Student: The target is the co-chaperonin GroES from Streptococcus anginosus: MLKPLGDRVVLKVEEKEQKVGGFVIAGAGQDATKTAKVVAAGDGIRTLNGELVAPSVKAGDTVLVESHAGIEVKDGEEKYLVVNEANILAIVE

The starting antibody Fv is: VH: EVQLVESGGGLVQPGGSLRLSCAASGFTYSSLSIHWVRQAPGKGLEWVASINTVIDKTYYADSVKGRFTISADTSKNTAYLQMNSLRAEDTAVYYCARRKRSEGLAYWGQGTLVTVSS VL: DIQMTQSPSSLSASVGDRVTITCRASQSIHNFLAWYQQKPGKAPKLLIYSASSLASGVPSRFSGSRSGTDFTLTISSLQPEDFATYYCQQDLSYPYTFGQGTKVEIK

Modelled complex:
């Protein structure tokens, strides 16, 4: 299991790729944003005074991110997206 | 107070159509993400459809894909489930539900009964 | 699709008993598991979210735990108002799936 460092957040994207006749649809990226589940969040970033500032999101949240944000990684057969907190636009309720 | 109220259930013949509504109140913003969950008489819970109005995406269970259409009118805080080509196995109480942040489905309506029978 | 296998399908118990209900996921869902209580004629009520977190207003006699893909709902001392049907649900990915339910009846 990935453990994110600092302000990084591990996401599981909710949307699946669209396919037509076995092809990935070119328009799959026409949406500017997507939603994902937060699987894990890092412990945060320390200030110059040594205070730990945790990310504003936590495991279990559904969040809005830009469609191209983050780095895709694999852990076993599962794909995850690792982003910095700054790439998270909003918590979706 | 947050409330979800379903309406539009009733008796319909096989092959017929029905439109369910889920009116939401007590929320402070216009975006609306709603889940439809149904329960056949004496049976368990089955997720049916969801809409995420933030990204304009809809999701359907395989059992209803192509027959049901979920939609929302965010100006009215109301979601809809258009049910076409209804079958006897669609007979159920239909609930609308909504998440509370990281919690599961924390808000539920009281349900509306759909009966599909000759 | 992620299947949720719930057991037992029913049980009989007396007030004061410790009751345990199990739910198994067909693949890893991390902590994306919720437990619901449903009484006859009523909508389901959220009890547990994120596998082990108590929902607001839920008595502390309810608890949830996880071991790998096995999840457990425990009622430490069964009360008269706890006779109901209980469902687990995974909410990691669509389609969101429920277990078949466990009916808890008075002995």
């Amino acid at each position: 299991m990935l453990k994110p460092l600092g302000d990084r957040v591990v996401l599981k994207v909710e949307e699946k790729e669209q396919k037509v006749g076995g092809f990935v649809i070119a328009g799959a990226g026409q949406d500017a944003t997507k939603t994902a589940k937060v699987v894990a969040a890092g412990d945060g970033i320390r200030t110059l005074n040594g205070e730990l500032v945790a990310p504003s999101v936590k495991a279990g949240d559904t969040v809005l991110v830009e469609s191209h944000a983050g780095i895709e990684v694999k852990d076993g057969e599962e794909k995850y997206l690792v982003v910095n907190e700054a790439n998270i636009l909003a918590i979706v309720e | 107070e947050v409330q979800l109220v379903e309406s539009g259930g009733g008796l319909v013949q096989p092959g017929g159509s029905l439109r369910l509504s889920c009116a939401a109140s007590g929320f402070t913003y216009s975006s609306l993400s709603i889940h439809w969950v149904r329960q056949a008489p004496g049976k368990g819970l089955e997720w049916v459809a969801s809409i995420n109005t933030v990204i304009d995406k809809t999701y359907y269970a395989d059992s209803v894909k192509g027959r049901f259409t979920i939609s929302a009118d965010t100006s009215k805080n109301t979601a809809y489930l258009q049910m076409n080509s209804l079958r006897a196995e669609d007979t159920a109480v239909y609930y609308c539900a909504r998440r509370k942040r990281s919690e599961g489905l924390a808000y539920w309506g009281q349900g509306t009964l759909v009966t599909v029978s000759s | 699709d992620i299947q949720m296998t719930q057991s037992p399908s029913s049980l009989s118990a007396s007030v004061g008993d410790r009751v345990t209900i199990t739910c198994r996921a067909s693949q890893s869902i991390h902590n994306f598991l919720a437990w619901y209580q449903q009484k006859p004629g009523k909508a389901p009520k959220l009890l547990i979210y994120s596998a082990s977190s108590l929902a607001s207003g839920v008595p502390s006699r309810f608890s949830g735990s996880r071991s790998g893909t096995d999840f457990t709902l425990t009622i430490s001392s069964l009360q008269p108002e706890d006779f109901a049907t209980y469902y687990c649900q995974q909410d990691l990915s669509y389609p969101y799936t429920f277990g078949q339910g466990t009916k808890v009846e008075i002995k």

Tutor: All structures here are modeled, and the binding effects estimated from them have not been tested experimentally.

Student: With each chain numbered sequentially and target residues left unprefixed, what does H:K57→W/L:S28→R do?

Tutor: H:K57 forms a salt bridge with D31, while L:S28 has no stable partner. The pair is predicted to bind better and becomes the running best. The tryptophan lies against K16, D31 and K34, and the arginine bridges to D75 and E78 and hydrogen-bonds to Y80. Broader packing and charge pairing could both contribute.

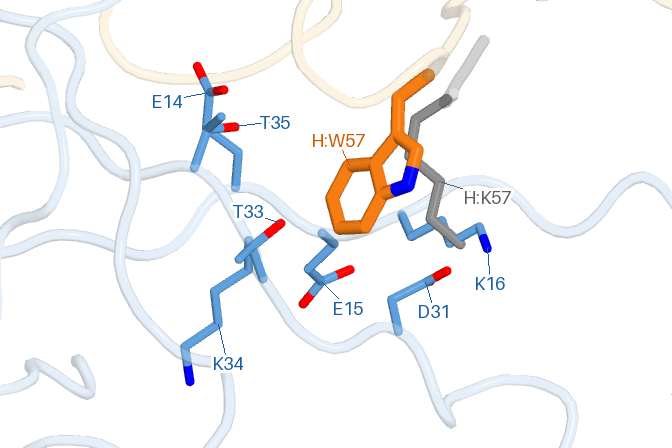
H:K57→W near K16, D31 and K34, with the old side chain gray, the new one orange and the target blue. The close-ups each come from a single predicted structure, whose polar contacts are dashed; the text goes by what most predictions agree on, which may be fewer bonds.

Student: What about L:R28→K/L:Y94→S/L:Y96→F?

Tutor: L:R28 holds those acids, L:Y94 grazes E14, and L:Y96 hydrogen-bonds to E14 and K37. This trial ranks lower. Lysine only brushes E78 and Y80, and the other two lose contact. Arginine's forked tip and tyrosine's hydroxyl may supply bonds that their close relatives cannot.

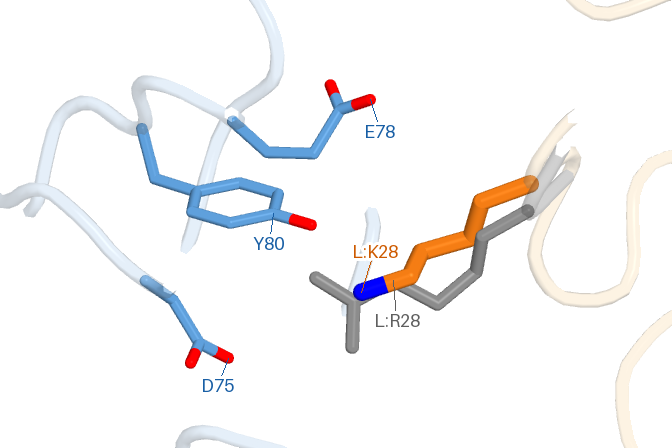
L:R28→K beside D75, E78 and Y80.

Student: And H:Y29→R/L:R28→H?

Tutor: H:Y29 rests on E93, and L:R28 pairs with D75 and E78. The variant comes out behind in the prediction. The new arginine finds no partner, while histidine, short and mostly neutral, loses the salt bridges, a plausible cost.

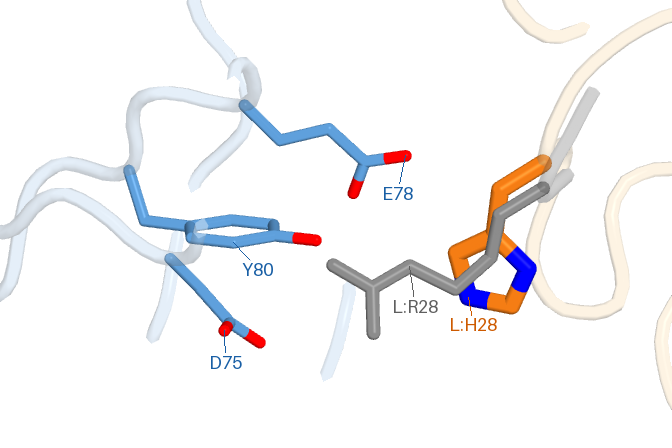
L:R28→H with D75, E78 and Y80.

Student: How does L:L92→G/L:Y96→L fare?

Tutor: L:L92 leans on K12, and L:Y96 bonds to E14 and K37. It is predicted to bind far worse. Glycine merely skims K37 and leucine makes no lasting contact. Salt bridges appear elsewhere, but apparently cannot offset the lost packing and hydrogen bonds.

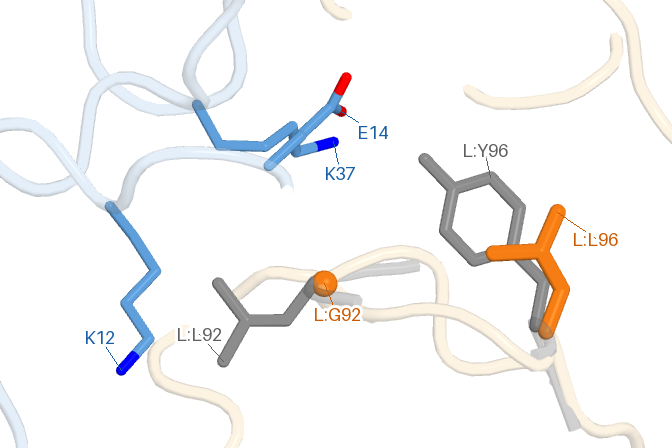
L:L92→G/L:Y96→L near K12, E14 and K37.

Student: Take H:Y29→T/H:Y59→F/H:S102→T.

Tutor: H:Y29 touches E93, H:Y59 brushes E14, E15 and E17, and H:S102 sits against G60. The set is computed to be unfavorable. H:T102 adds contact with K58 and D61, but H:T29 lets go and H:F59 stays marginal. Neighboring contacts, including H:V54 with V92, also vanish, which may outweigh the gain.

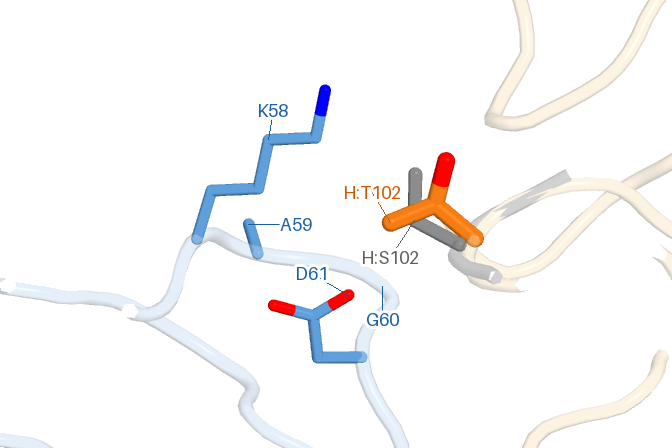
H:S102→T beside K58, G60 and D61.

Student: What happens with H:Y59→F/L:F32→Y?

Tutor: H:Y59 makes only glancing contacts, whereas L:F32 covers K37, V39 and G60. This ranks far lower. H:F59 just grazes E15, and L:Y32 bonds to the backbone of V38 and G60 but leaves V39. Accommodating that hydroxyl may shift the fit, since hydrogen bonds to E14 and E17 disappear elsewhere.

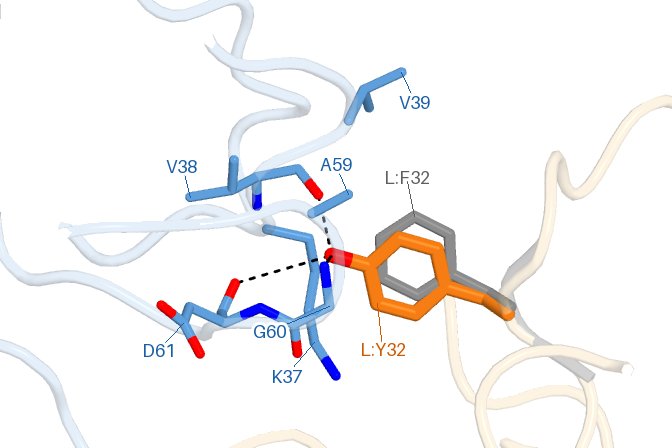
L:F32→Y among K37, V38, V39 and G60.

Student: And H:R101→Y/L:R28→Y?

Tutor: H:R101 bridges to D61, bonds to the S56 backbone and contacts K58 and I91; L:R28 engages D75, E78 and Y80. The prediction puts this far behind. H:Y101 rests only on E93, and L:Y28 has no partner. Neutral rings probably cannot replace the charge pairing at these acidic sites.

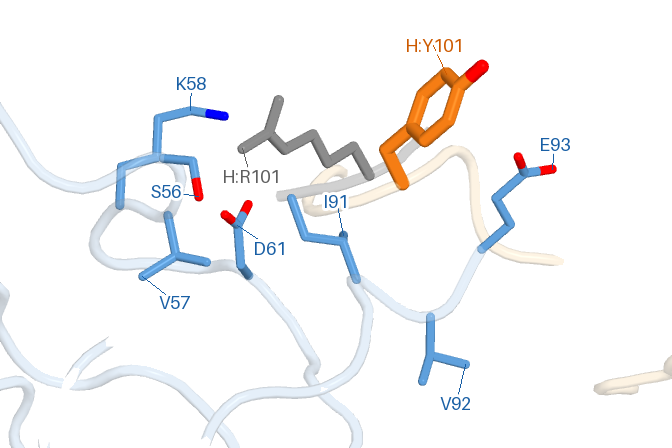
H:R101→Y near S56, D61, I91 and E93.

Student: How about H:I55→F/H:T58→V/H:Y59→E?

Tutor: H:I55 lies on T35, while the other two lightly touch the stretch around E17. The trio is predicted to bind worse. Phenylalanine adds L64 and V92, valine meets K19, and glutamate meets K16. However, H:V54 loses V92 and H:W57 loses D31 and K34, suggesting a displaced loop.

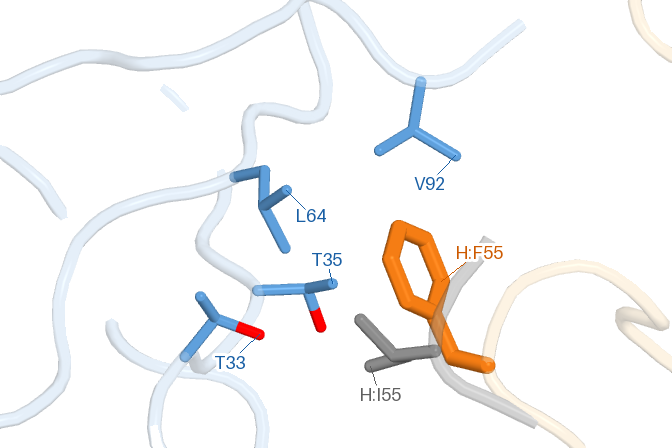
H:I55→F with T35, L64 and V92.

Student: What does H:I55→L/L:L92→R give?

Tutor: The original residues contact T35 and K12, respectively. The variant ranks far lower, and its placement is too uncertain to read contacts from. Arginine near K12 might be repelled, but that is conjecture.

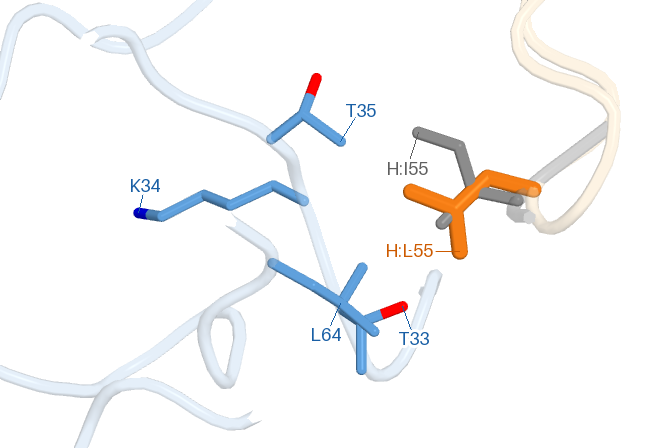
H:I55→L overlaid on the earlier design's pose, near K34, T35 and L64.

Student: Consider H:N52→R/H:R99→H/H:S102→G.

Tutor: H:N52 skims T35 and V92, H:R99 bonds to the G60 backbone but sits near the positive K37, and H:S102 touches G60. This comes out ahead in the prediction and is the new running best. H:R52 forms a salt bridge with E14, while histidine and glycine make only faint contacts. H:R52 is also near K37, so the benefit may come from moving positive charge to where an acid balances it.

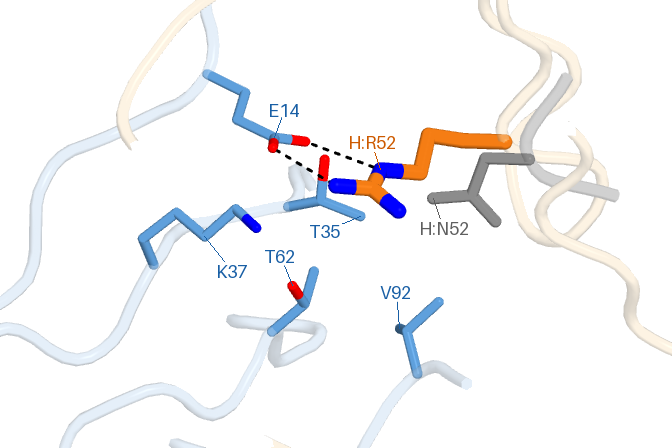
H:N52→R near E14, T35 and K37.

Student: What of H:Y29→N/H:Y59→N?

Tutor: H:Y29 lies against E93, and H:Y59 brushes E14 through E17. The change is computed to be unfavorable. Neither asparagine keeps contact, and H:V54 and H:I55 lose packing too. The rings may help seat their loops.

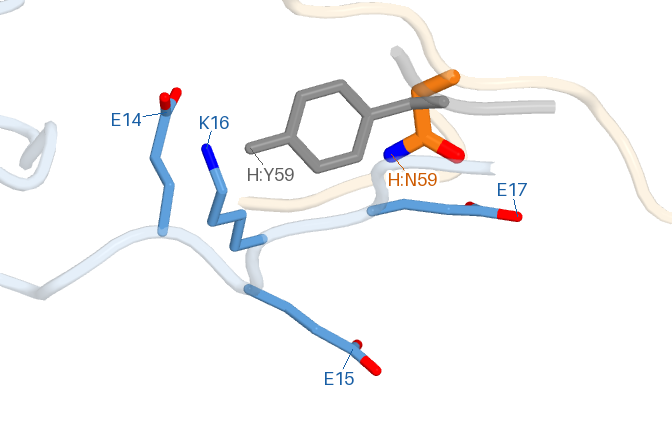
H:Y59→N beside E14 through E17.

Student: And L:L92→F/L:Y94→R?

Tutor: L:L92 contacts K12, and L:Y94 now rests on E14. This is predicted to bind worse. Phenylalanine keeps K12 and arginine bonds to the E15 backbone, but H:R52 loses its bridge to E14. A second arginine so close may disturb that pairing.

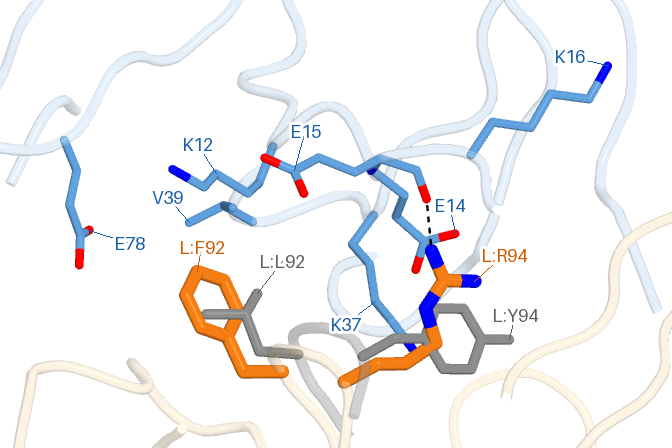
L:L92→F/L:Y94→R near K12, E14 and E15.

Student: How does H:W57→R/L:R28→S do?

Tutor: H:W57 spans K16, D31 and K34, and L:R28 pairs with D75 and E78. It ranks lower. H:R57 bridges to D31 but crowds the like-charged K16, and serine finds no partner. Together with the first trial, this suggests that a ring suits the mixed charges around H:57, although both comparisons also change L:28.

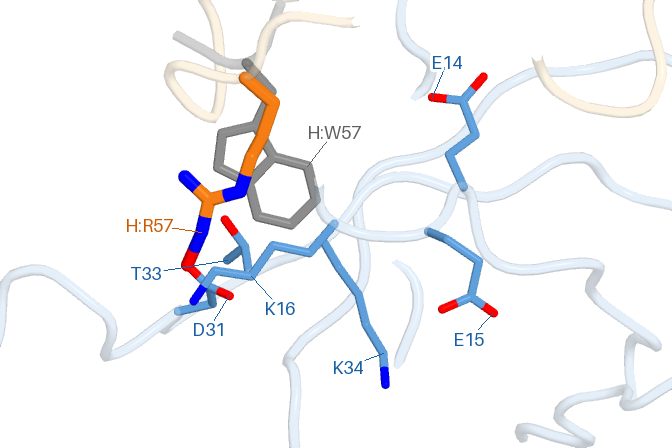
H:W57→R among K16, D31 and K34.

Student: What about H:R101→K/L:F32→Y?

Tutor: H:R101 engages S56, D61, I91 and E93, and L:F32 covers K37, V39 and G60. The pair falls far behind in the prediction. Lysine retains only I91, so charge alone seems insufficient. Tyrosine again trades V39 for backbone bonds. Both trials containing it rank far lower, but neither isolates it.

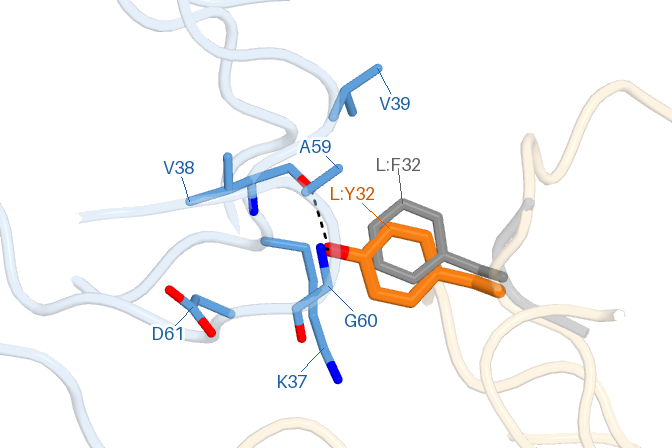
L:F32→Y beside K37, V38, V39 and G60.

Student: And H:Y29→F/H:L32→K?

Tutor: H:Y29 rests on E93, which H:L32 hardly reaches. This is computed to be favorable and becomes the running best. Phenylalanine has no stable contact, but lysine settles against E93, and H:R98 gains a salt bridge to it. Positive charge plausibly suits this acidic chain end, though the two mutations cannot be separated.

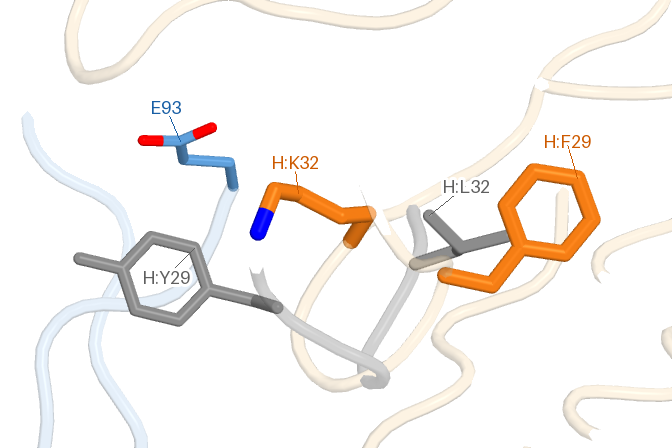
H:Y29→F/H:L32→K near E93.

Student: What follows from H:Y59→H/L:R28→S?

Tutor: H:Y59 now bonds to the E15 backbone and engages E17, while L:R28 bridges to D75. The variant is predicted to bind worse. Histidine keeps most of those contacts, but serine makes none and L:H30 leaves M1. Losing the arginine is the likelier cause.

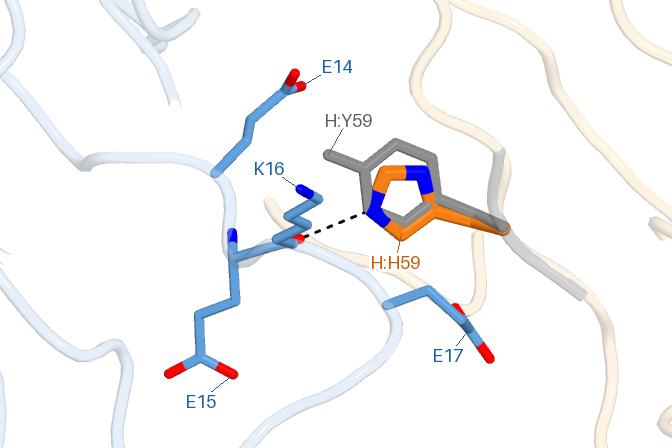
H:Y59→H alongside E15 and E17.

Student: And H:V54→P/H:R101→S?

Tutor: H:V54 sits on L64 and V92, and H:R101 holds S56, D61 and I91. This ranks far lower. Proline loses contact, and serine reaches only E93 and the V92 backbone. Giving up both a hydrophobic contact and the D61 salt bridge probably explains it.

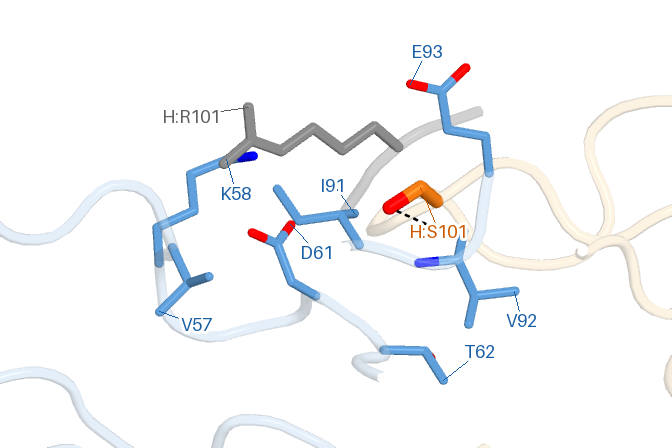
H:V54→P/H:R101→S, showing the H:101 site near D61, I91, V92 and E93.

Student: Which design is best overall?

Tutor: It carries H:Y29→F/H:L32→K/H:N52→R/H:K57→W/H:R99→H/H:S102→G/L:S28→R and is predicted to bind far better than the start, with a confidently modeled interface: VH: EVQLVESGGGLVQPGGSLRLSCAASGFTFSSKSIHWVRQAPGKGLEWVASIRTVIDWTYYADSVKGRFTISADTSKNTAYLQMNSLRAEDTAVYYCARHKRGEGLAYWGQGTLVTVSS VL: DIQMTQSPSSLSASVGDRVTITCRASQRIHNFLAWYQQKPGKAPKLLIYSASSLASGVPSRFSGSRSGTDFTLTISSLQPEDFATYYCQQDLSYPYTFGQGTKVEIK

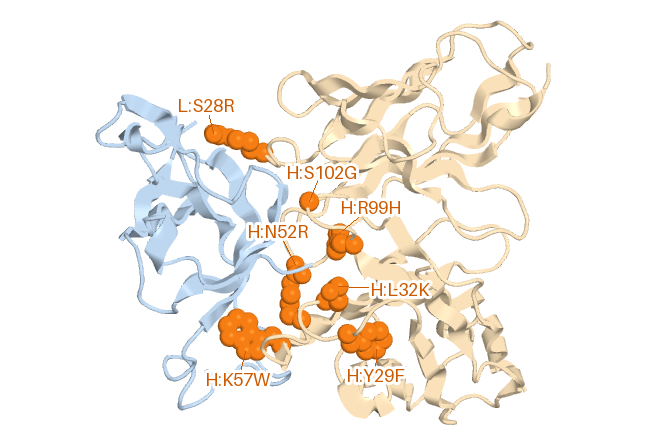
The final complex, with the target pale blue, the binder pale orange and the changed side chains as orange spheres.

Student: So what does this target want from a binder?

Tutor: Every trial combines mutations, so individual roles are inferred. The predictions favor positive side chains facing the target's acids: arginine at H:101 for D61, L:28 for D75 and H:52 for E14, with H:K32 and H:R98 around E93.

Between these, they favor nonpolar packing: H:W57 across K16, D31 and K34, H:V54 on L64 and V92, H:I55 on T35, L:F32 on V39 and G60, and L:L92 on K12. Tyrosines at H:59, L:94 and L:96 also appear worth keeping.

They argue against replacing H:R101 or L:R28, even with lysine, adding a hydroxyl to L:F32, or placing positive charge near K16 or K37 without enough compensation. Extra contacts at one residue tend not to help in these predictions when its neighbors lose theirs.